Client: The target is the coenzyme Q-binding protein COQ10 START domain-containing protein from Agaricaceae, a family of mushrooms, and the stretch we have may be one domain of it. The binder is a minibinder of 82 residues.
Target sequence: MWPFLLDRTVTINKRMRGTASQVTEILYDVHEWCRLHPFVNKVEQDPDVPHRYKITDRLSGPWHLWEYDNSIHAVFTRQEDERGQGVNVSVTLPQTTVFPKLENQLRVKETETPGIVEVSEVVEMRALFLLLPYIVNKLTSSHRLILDRLAEKIEGANERDADAAE
Starting binder: MKKIELTEEQKAAILKAAEDGLFSLMGVKATYDPDTDIVTARLYDMEDIDDPDAEPYDVVEMSAEDFLKLFVIAMENLNGPY

A model of the two together, with the target as the first chain:
Amino acid sequence: MWPFLLDRTVTINKRMRGTASQVTEILYDVHEWCRLHPFVNKVEQDPDVPHRYKITDRLSGPWHLWEYDNSIHAVFTRQEDERGQGVNVSVTLPQTTVFPKLENQLRVKETETPGIVEVSEVVEMRALFLLLPYIVNKLTSSHRLILDRLAEKIEGANERDADAAE
Amino acid sequence: MKKIELTEEQKAAILKAAEDGLFSLMGVKATYDPDTDIVTARLYDMEDIDDPDAEPYDVVEMSAEDFLKLFVIAMENLNGPY
């Protein structure tokens, strides 16, 4: 193994008011889940490989003169374990020489407090040592935002339903 | 893909920048020992980079030649569109 590719695993947790079923409805819908990600422009299911998606971000070039597509491939596999129900996401990045591994495990389970669930994300990365701390920082920040948006979507829907029932 | 070749002046500047702490902006504290020609890179979570008591979560040693090659590889893979 090339000794300059190093591994890092991070865990991100978020408690939110809702049910595990509400969370899995979103996690199991790749298009809905990807809408929580910043800058995602297009999500295309692979016609030949089930559960594989091409996800394209729309980025602006220098001076706002042109736009780039930044595409990744992701395979979504439904998985349940002791941390709850969810998905595993195996990401293939075009920069495989410097960033060969990105694996996410998303899980939701009920907490000890009724009506509150915990969503956890374990992210396993392998990247070039020079880039790894920067990648970890950027990924952690963006994925916290994604989980905040998930919570807002579920909690907002529940508040609207409660308001309507009154 | 952009191909980057470094001049001898650029190589020296990169090693000096490592000694001067430039890579701390990316969560890496690198030191260069000219007597052994070894670069040591210490990796930190970026929130810890300015904490003098923080410990790195990983440490990698390599020759200056390898460090410079890996720096070029990193730059070639981070710049420009795909």
What does the site look like?

Consultant: Mostly greasy. On the target, the binding surface combines the chain's beginning (W2, F4, L6) with a run from F129 to Y134 that passes from loop into helix. Polar features sit around it: R8, N70, Q95 and N137. The starting binder covers the greasy part with strands and its second helix, using residues such as L43, V60, M62, F67 and L70, while D45 forms a salt bridge with target R8. Both the structures and the verdicts I give are computed predictions; nobody has measured them.

Client: First round: M46Q. M46 is in a binder loop. What does the mutation do?

Consultant: M46Q is a poorer predicted binder than the starting design, which stays the running best. M46 lies against target P133, Y134 and N137. Q46 keeps only N137, adding a hydrogen bond to it, while neighbouring M26 picks up Y134. A likely reason is that a polar side chain gives up greasy contact with P133 and Y134, and one hydrogen bond doesn't make up for it.

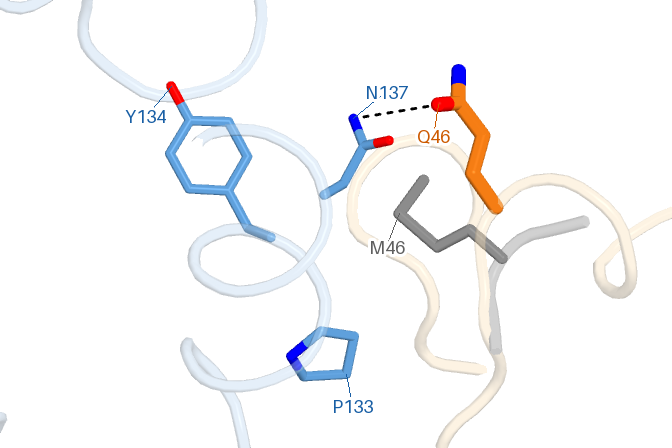
M46Q in close-up, with the old side chain in gray, the new one in orange and target residues P133, Y134 and N137 in blue. The close-ups each come from a single predicted structure, whose polar contacts are dashed; the text follows the consensus of the predictions, so the two can differ.

Client: Next, D45Y, in the same loop, at the residue facing R8.

Consultant: The modelled interaction gets much weaker, so D45 stays. D45 pairs its negative charge with the positive charge of target R8. Y45 still reaches R8, with a hydrogen bond and side-chain contact, but the salt bridge is gone. Contacts elsewhere go too: M46 with Y134, D58 with L6 and F71 with L130. The lost charge pairing probably matters, and the bulkier ring may disturb its surroundings.

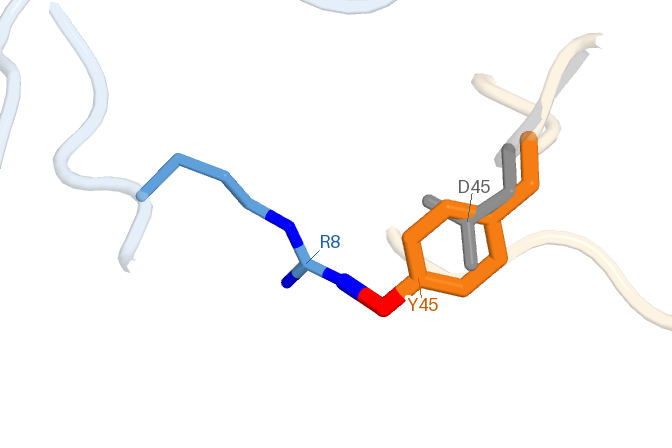
D45Y beside target residue R8.

Client: Then a pair: G27N, in the loop before the first strand, and F67Y, on the second helix.

Consultant: Together, G27N and F67Y are predicted to be very harmful, and neither is kept. G27 only grazes target P133, whereas F67 sits squarely on F129. The model can't place either new residue reliably, so there are no new contacts to interpret. Both mutations add polarity near a greasy surface, which may be part of the problem, but the round can't divide the blame.

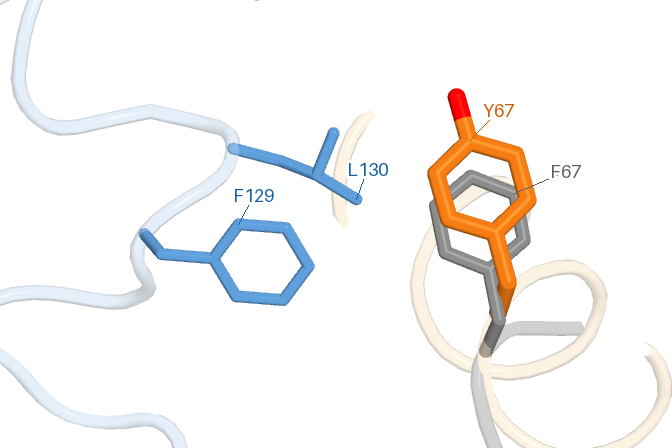
F67Y near target residues F129 and L130.

Client: Another pair: M26F, next to G27 in that loop, and D66F, at the start of the second helix.

Consultant: The modelled interface deteriorates with M26F and D66F, and the running best is unchanged. M26 has only light contact with L130, L131, P133 and Y134; F26 settles on Y134 alone. D66 has no lasting contact with the target, while F66 gains F4. Against those gains, F23 and F71 both lose L130, and M46 loses Y134. Perhaps two large rings crowd out neighbours that were already well placed, though which ring matters more is unknown.

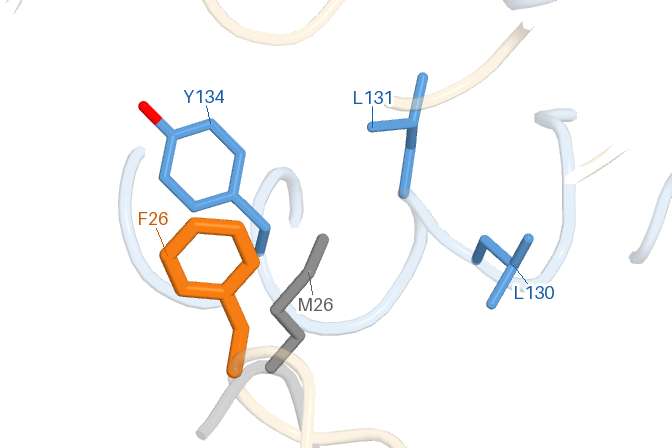
M26F near target residues L130, L131 and Y134.

Client: Now L70K with I73M, one turn apart on the second helix.

Consultant: L70K and I73M together are far inferior by the score, and both are dropped. L70 is a central greasy contact, touching target W2, F4 and F129, and I73 also rests on W2. In the mutant, neither side chain has a dependable position. Placing a charged lysine among those greasy residues is the likelier fault, but I73M can't be cleared on this evidence.

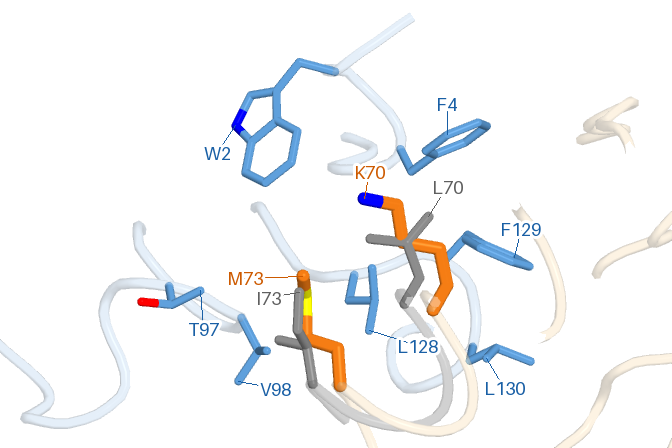
L70K and I73M among target residues W2, F4, T97, V98, L128, F129 and L130.

Client: Further along that helix, A74I and N77L. Both make the surface greasier.

Consultant: Even so, A74I plus N77L is a much poorer predicted binder, and the running best holds. Small A74 fits against target L131, and N77 lies on V98. Neither replacement can be positioned with any certainty. Both are greasy, so polarity is not the obvious complaint at position 74; added bulk there may be, but the pair leaves that open.

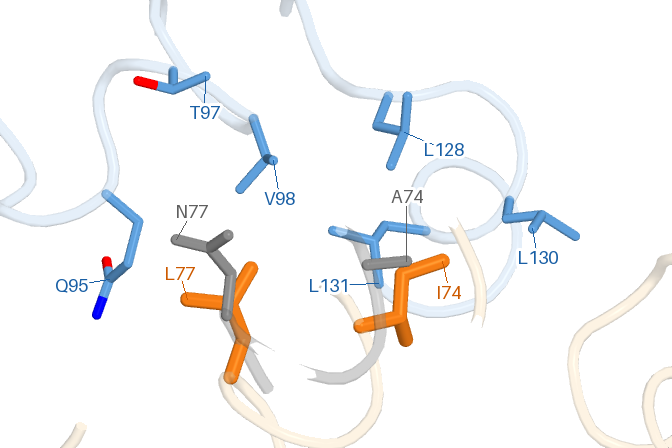
A74I and N77L near target residues Q95, T97, V98, L128, L130 and L131.

Client: Back to position 26, with a single mutation: M26L.

Consultant: M26L is a better predicted binder, and it becomes the running best. The light touches M26 made across L130, L131, P133 and Y134 give way to firmer contact with L130 and Y134. Leucine is greasy like methionine but more compact, which may suit this spot.

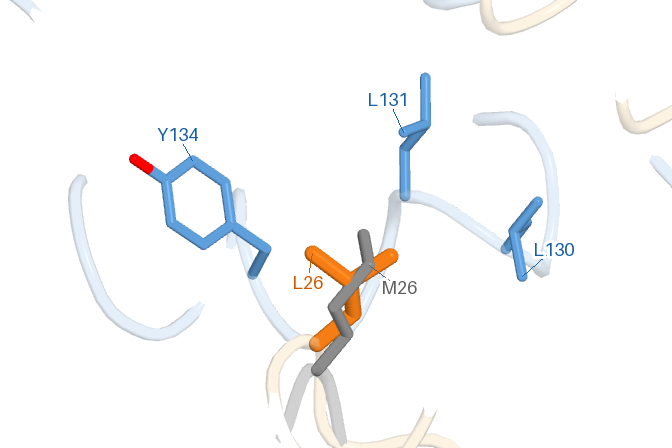
M26L near target residues L130, L131 and Y134.

Client: On top of M26L, G80L, in the tail of the binder.

Consultant: G80L is predicted to be harmless but no real help: the score hardly moves, and the mutation isn't carried forward. G80 has no stable contact with the target. L80 reaches Q95, F99 and I135, yet this extra greasy contact brings no predicted gain. The contacts alone don't say why.

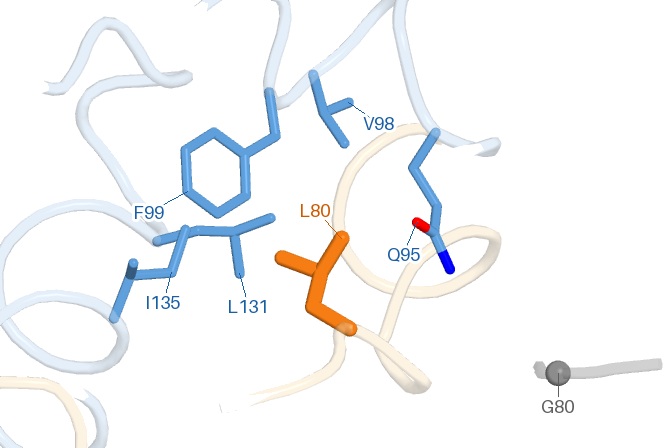
G80L near target residues Q95, V98, F99, L131 and I135, with the old binder laid onto the new pose.

Client: Next, I14T, on the first helix, with L43V, on the second strand.

Consultant: I14T and L43V give an inferior design by the score, so M26L alone remains the running best. Position 14 is away from the target before and after. L43 covers target F129, L132 and P133; V43 gives up L132 and takes L6. Some neighbours gain contacts, but F23 loses L130, V28 loses P133 and L78 loses L131. The shorter valine may fill the space less well, although I14T could also contribute.

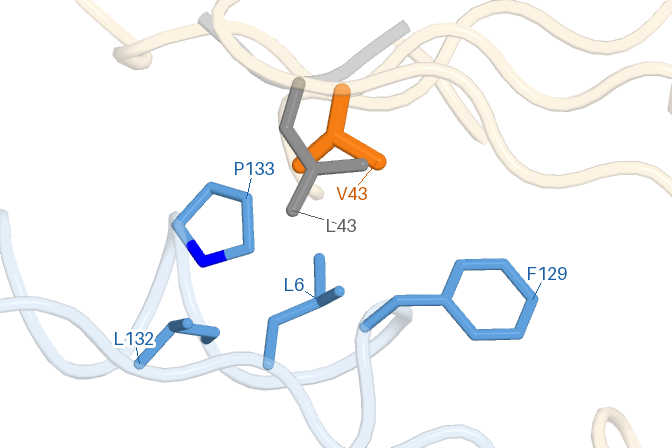
L43V near target residues L6, F129, L132 and P133.

Client: Position 43 again, now L43T, together with M46A.

Consultant: The modelled interface deteriorates badly with L43T and M46A, and neither is adopted. L43 touches F129, L132 and P133, while M46 touches P133, Y134 and N137. The model finds no trustworthy place for T43 or A46. Both replacements are smaller, and threonine is more polar, so lost greasy cover is a reasonable inference for the pair.

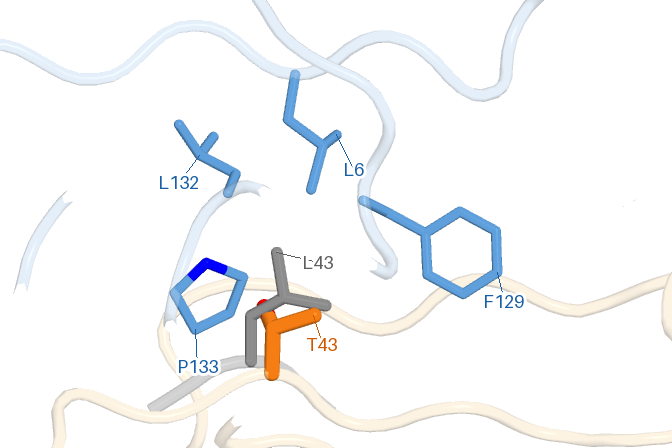
L43T near target residues L6, F129, L132 and P133.

Client: What about D45A with E61W, the latter on the third strand?

Consultant: D45A plus E61W is predicted to be harmful, and the running best stands. D45 loses its salt bridge with R8, as A45 makes no lasting contact. E61 merely brushes F4, and W61 does no more, despite its size. V60 gains F129, but L70 lets go of W2. Losing the charge pairing is the clearest change, though the mutations weren't separated.

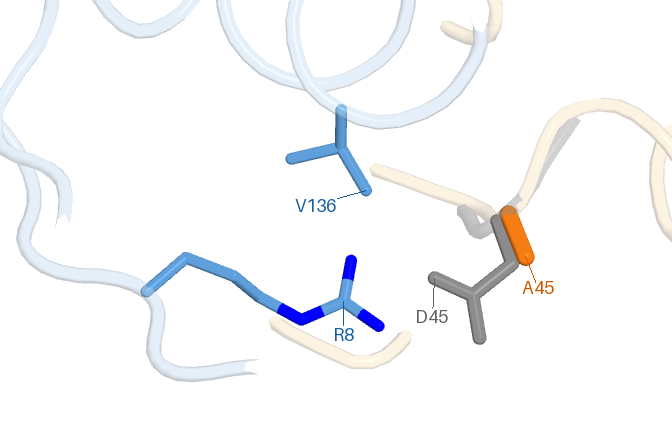
D45A near target residues R8 and V136.

Client: And D45P with I73M?

Consultant: This pair, too, makes a poorer predicted binder, and it is set aside. P45 has no steady contact with the target, so R8 loses its partner. On the helix, I73 leaves W2 behind when it becomes M73, which lies on T97 instead. Proline can't supply the missing charge, which may explain part of the drop; the rest could come from I73M.

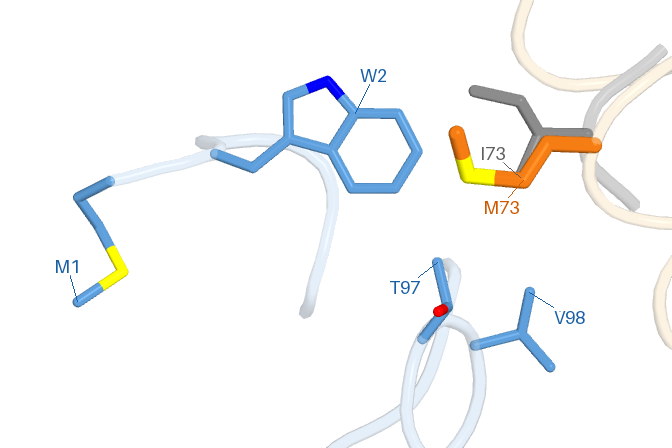
I73M near target residues M1, W2, T97 and V98.

Client: Now D66T, at the start of the second helix, and Y82L, the last residue.

Consultant: With D66T and Y82L, the modelled interaction gets stronger, and both join M26L in the running best. D66 just grazes target F4, while T66 makes fuller contact. In this running best Y82 has no steady contact with the target, and L82 has none either. Replacing a charged residue with an uncharged one beside greasy F4 is a plausible benefit, but the two mutations weren't tested apart.

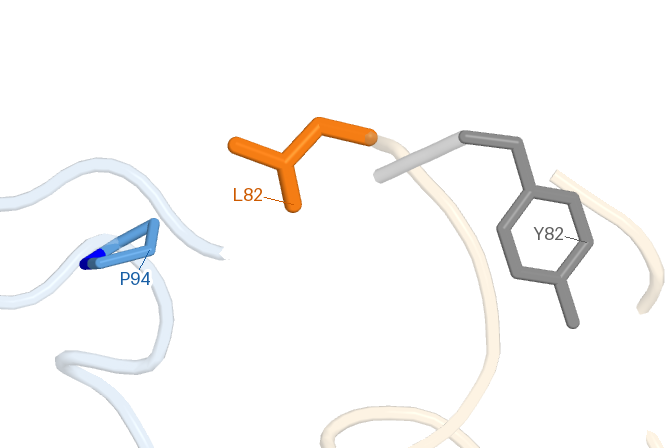
Y82L near target residue P94, with the old binder laid onto the new pose.

Client: D45K reverses the charge opposite R8. What happens?

Consultant: D45K is inferior by the score, so D45 remains. The salt bridge disappears, and K45 only skims R8. D58 also loses L6, F71 loses L130 and A74 loses L131. Two positive charges facing each other should repel, which fits the result.

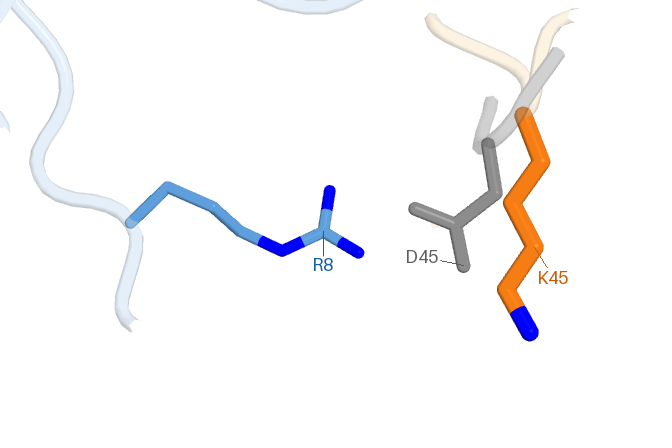
D45K beside target residue R8.

Client: Next, A18L, on the first helix, with L25F, in the loop beside L26.

Consultant: A18L and L25F together are predicted to be helpful, and they enter the running best. Position 18 has no steady contact with the target in either version. L25 rests on target W63, whereas F25 moves to L130. Around it, L43 gains L6, and F67 and A74 both gain L130. There are losses as well: F23 leaves L130, L70 leaves L128, and a backbone hydrogen bond between L26 and Y134 goes. The aromatic ring's contact with L130 may help, but A18L could share the credit.

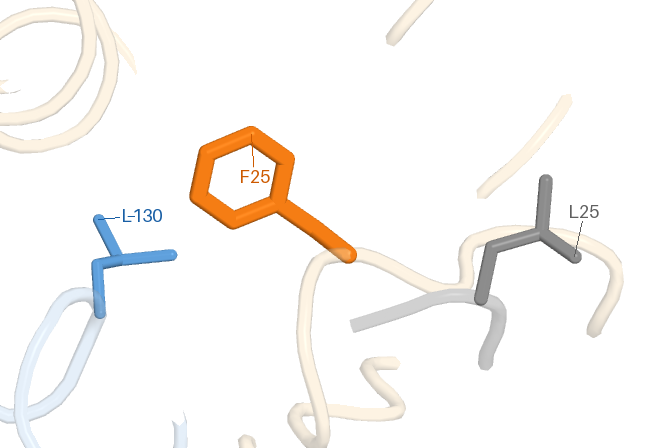
L25F near target residue L130, with the old binder laid onto the new pose.

Client: And D45E, which keeps the negative charge?

Consultant: D45E is still a poorer predicted binder, and the running best doesn't change. E45 keeps the salt bridge with R8, but L43 loses L6. Glutamate is longer than aspartate, so the fit may suffer even with the charge in place. The contacts give only a partial explanation.

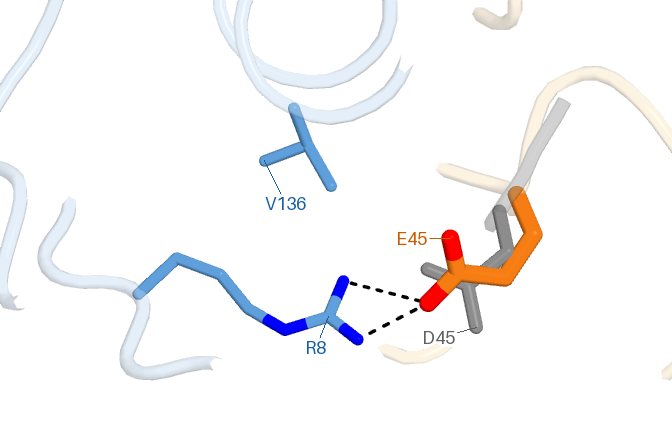
D45E near target residues R8 and V136.

Client: Where does that leave the design?

Consultant: The overall best is the design from the A18L and L25F round, which also carries M26L, D66T and Y82L. It is a far better predicted binder than the starting design.
Final binder: MKKIELTEEQKAAILKALEDGLFSFLGVKATYDPDTDIVTARLYDMEDIDDPDAEPYDVVEMSAETFLKLFVIAMENLNGPL

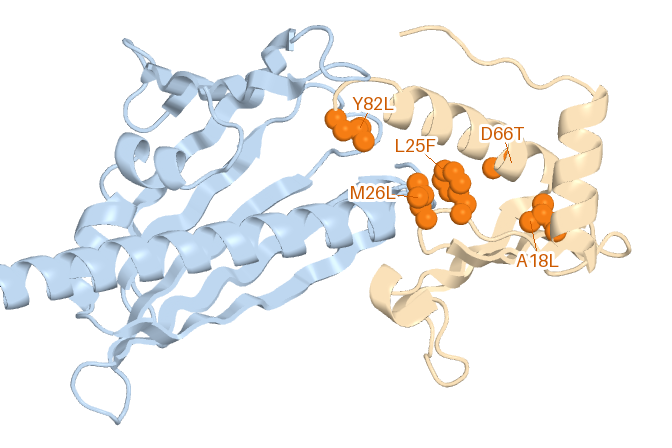
The whole final complex, with the target in pale blue, the binder in pale orange and the side chains that differ from the start as orange spheres.

Client: So what does this target want from a binder?

Consultant: The predictions favor a greasy, closely fitted surface with one well-placed negative charge. Against target F129, L132 and P133, they favor leucine at 43; valine and threonine both lose there, each alongside another mutation. M46 suits P133, Y134 and N137 better than glutamine does, and alanine fares badly in a pair.

On the second helix, keep F67, L70, I73, A74 and N77, which meet the greasy patch from W2 and F4 across to V98 and L131. Every change tried there loses, though always in company, so the individual blame is uncertain. Avoid above all a charge at 70, and be wary of bulk at 74.

Near L130 and Y134, leucine at 26 is the clearest gain, since it was tested alone. Phenylalanine at 25 and threonine at 66 look promising, but each arrived with a partner. More contact is not automatically better, as G80L shows.

Opposite R8, keep aspartate at 45. Tyrosine, lysine and glutamate each lose on their own, and alanine and proline lose in pairs. Negative charge seems to matter, but so does the size of the side chain carrying it.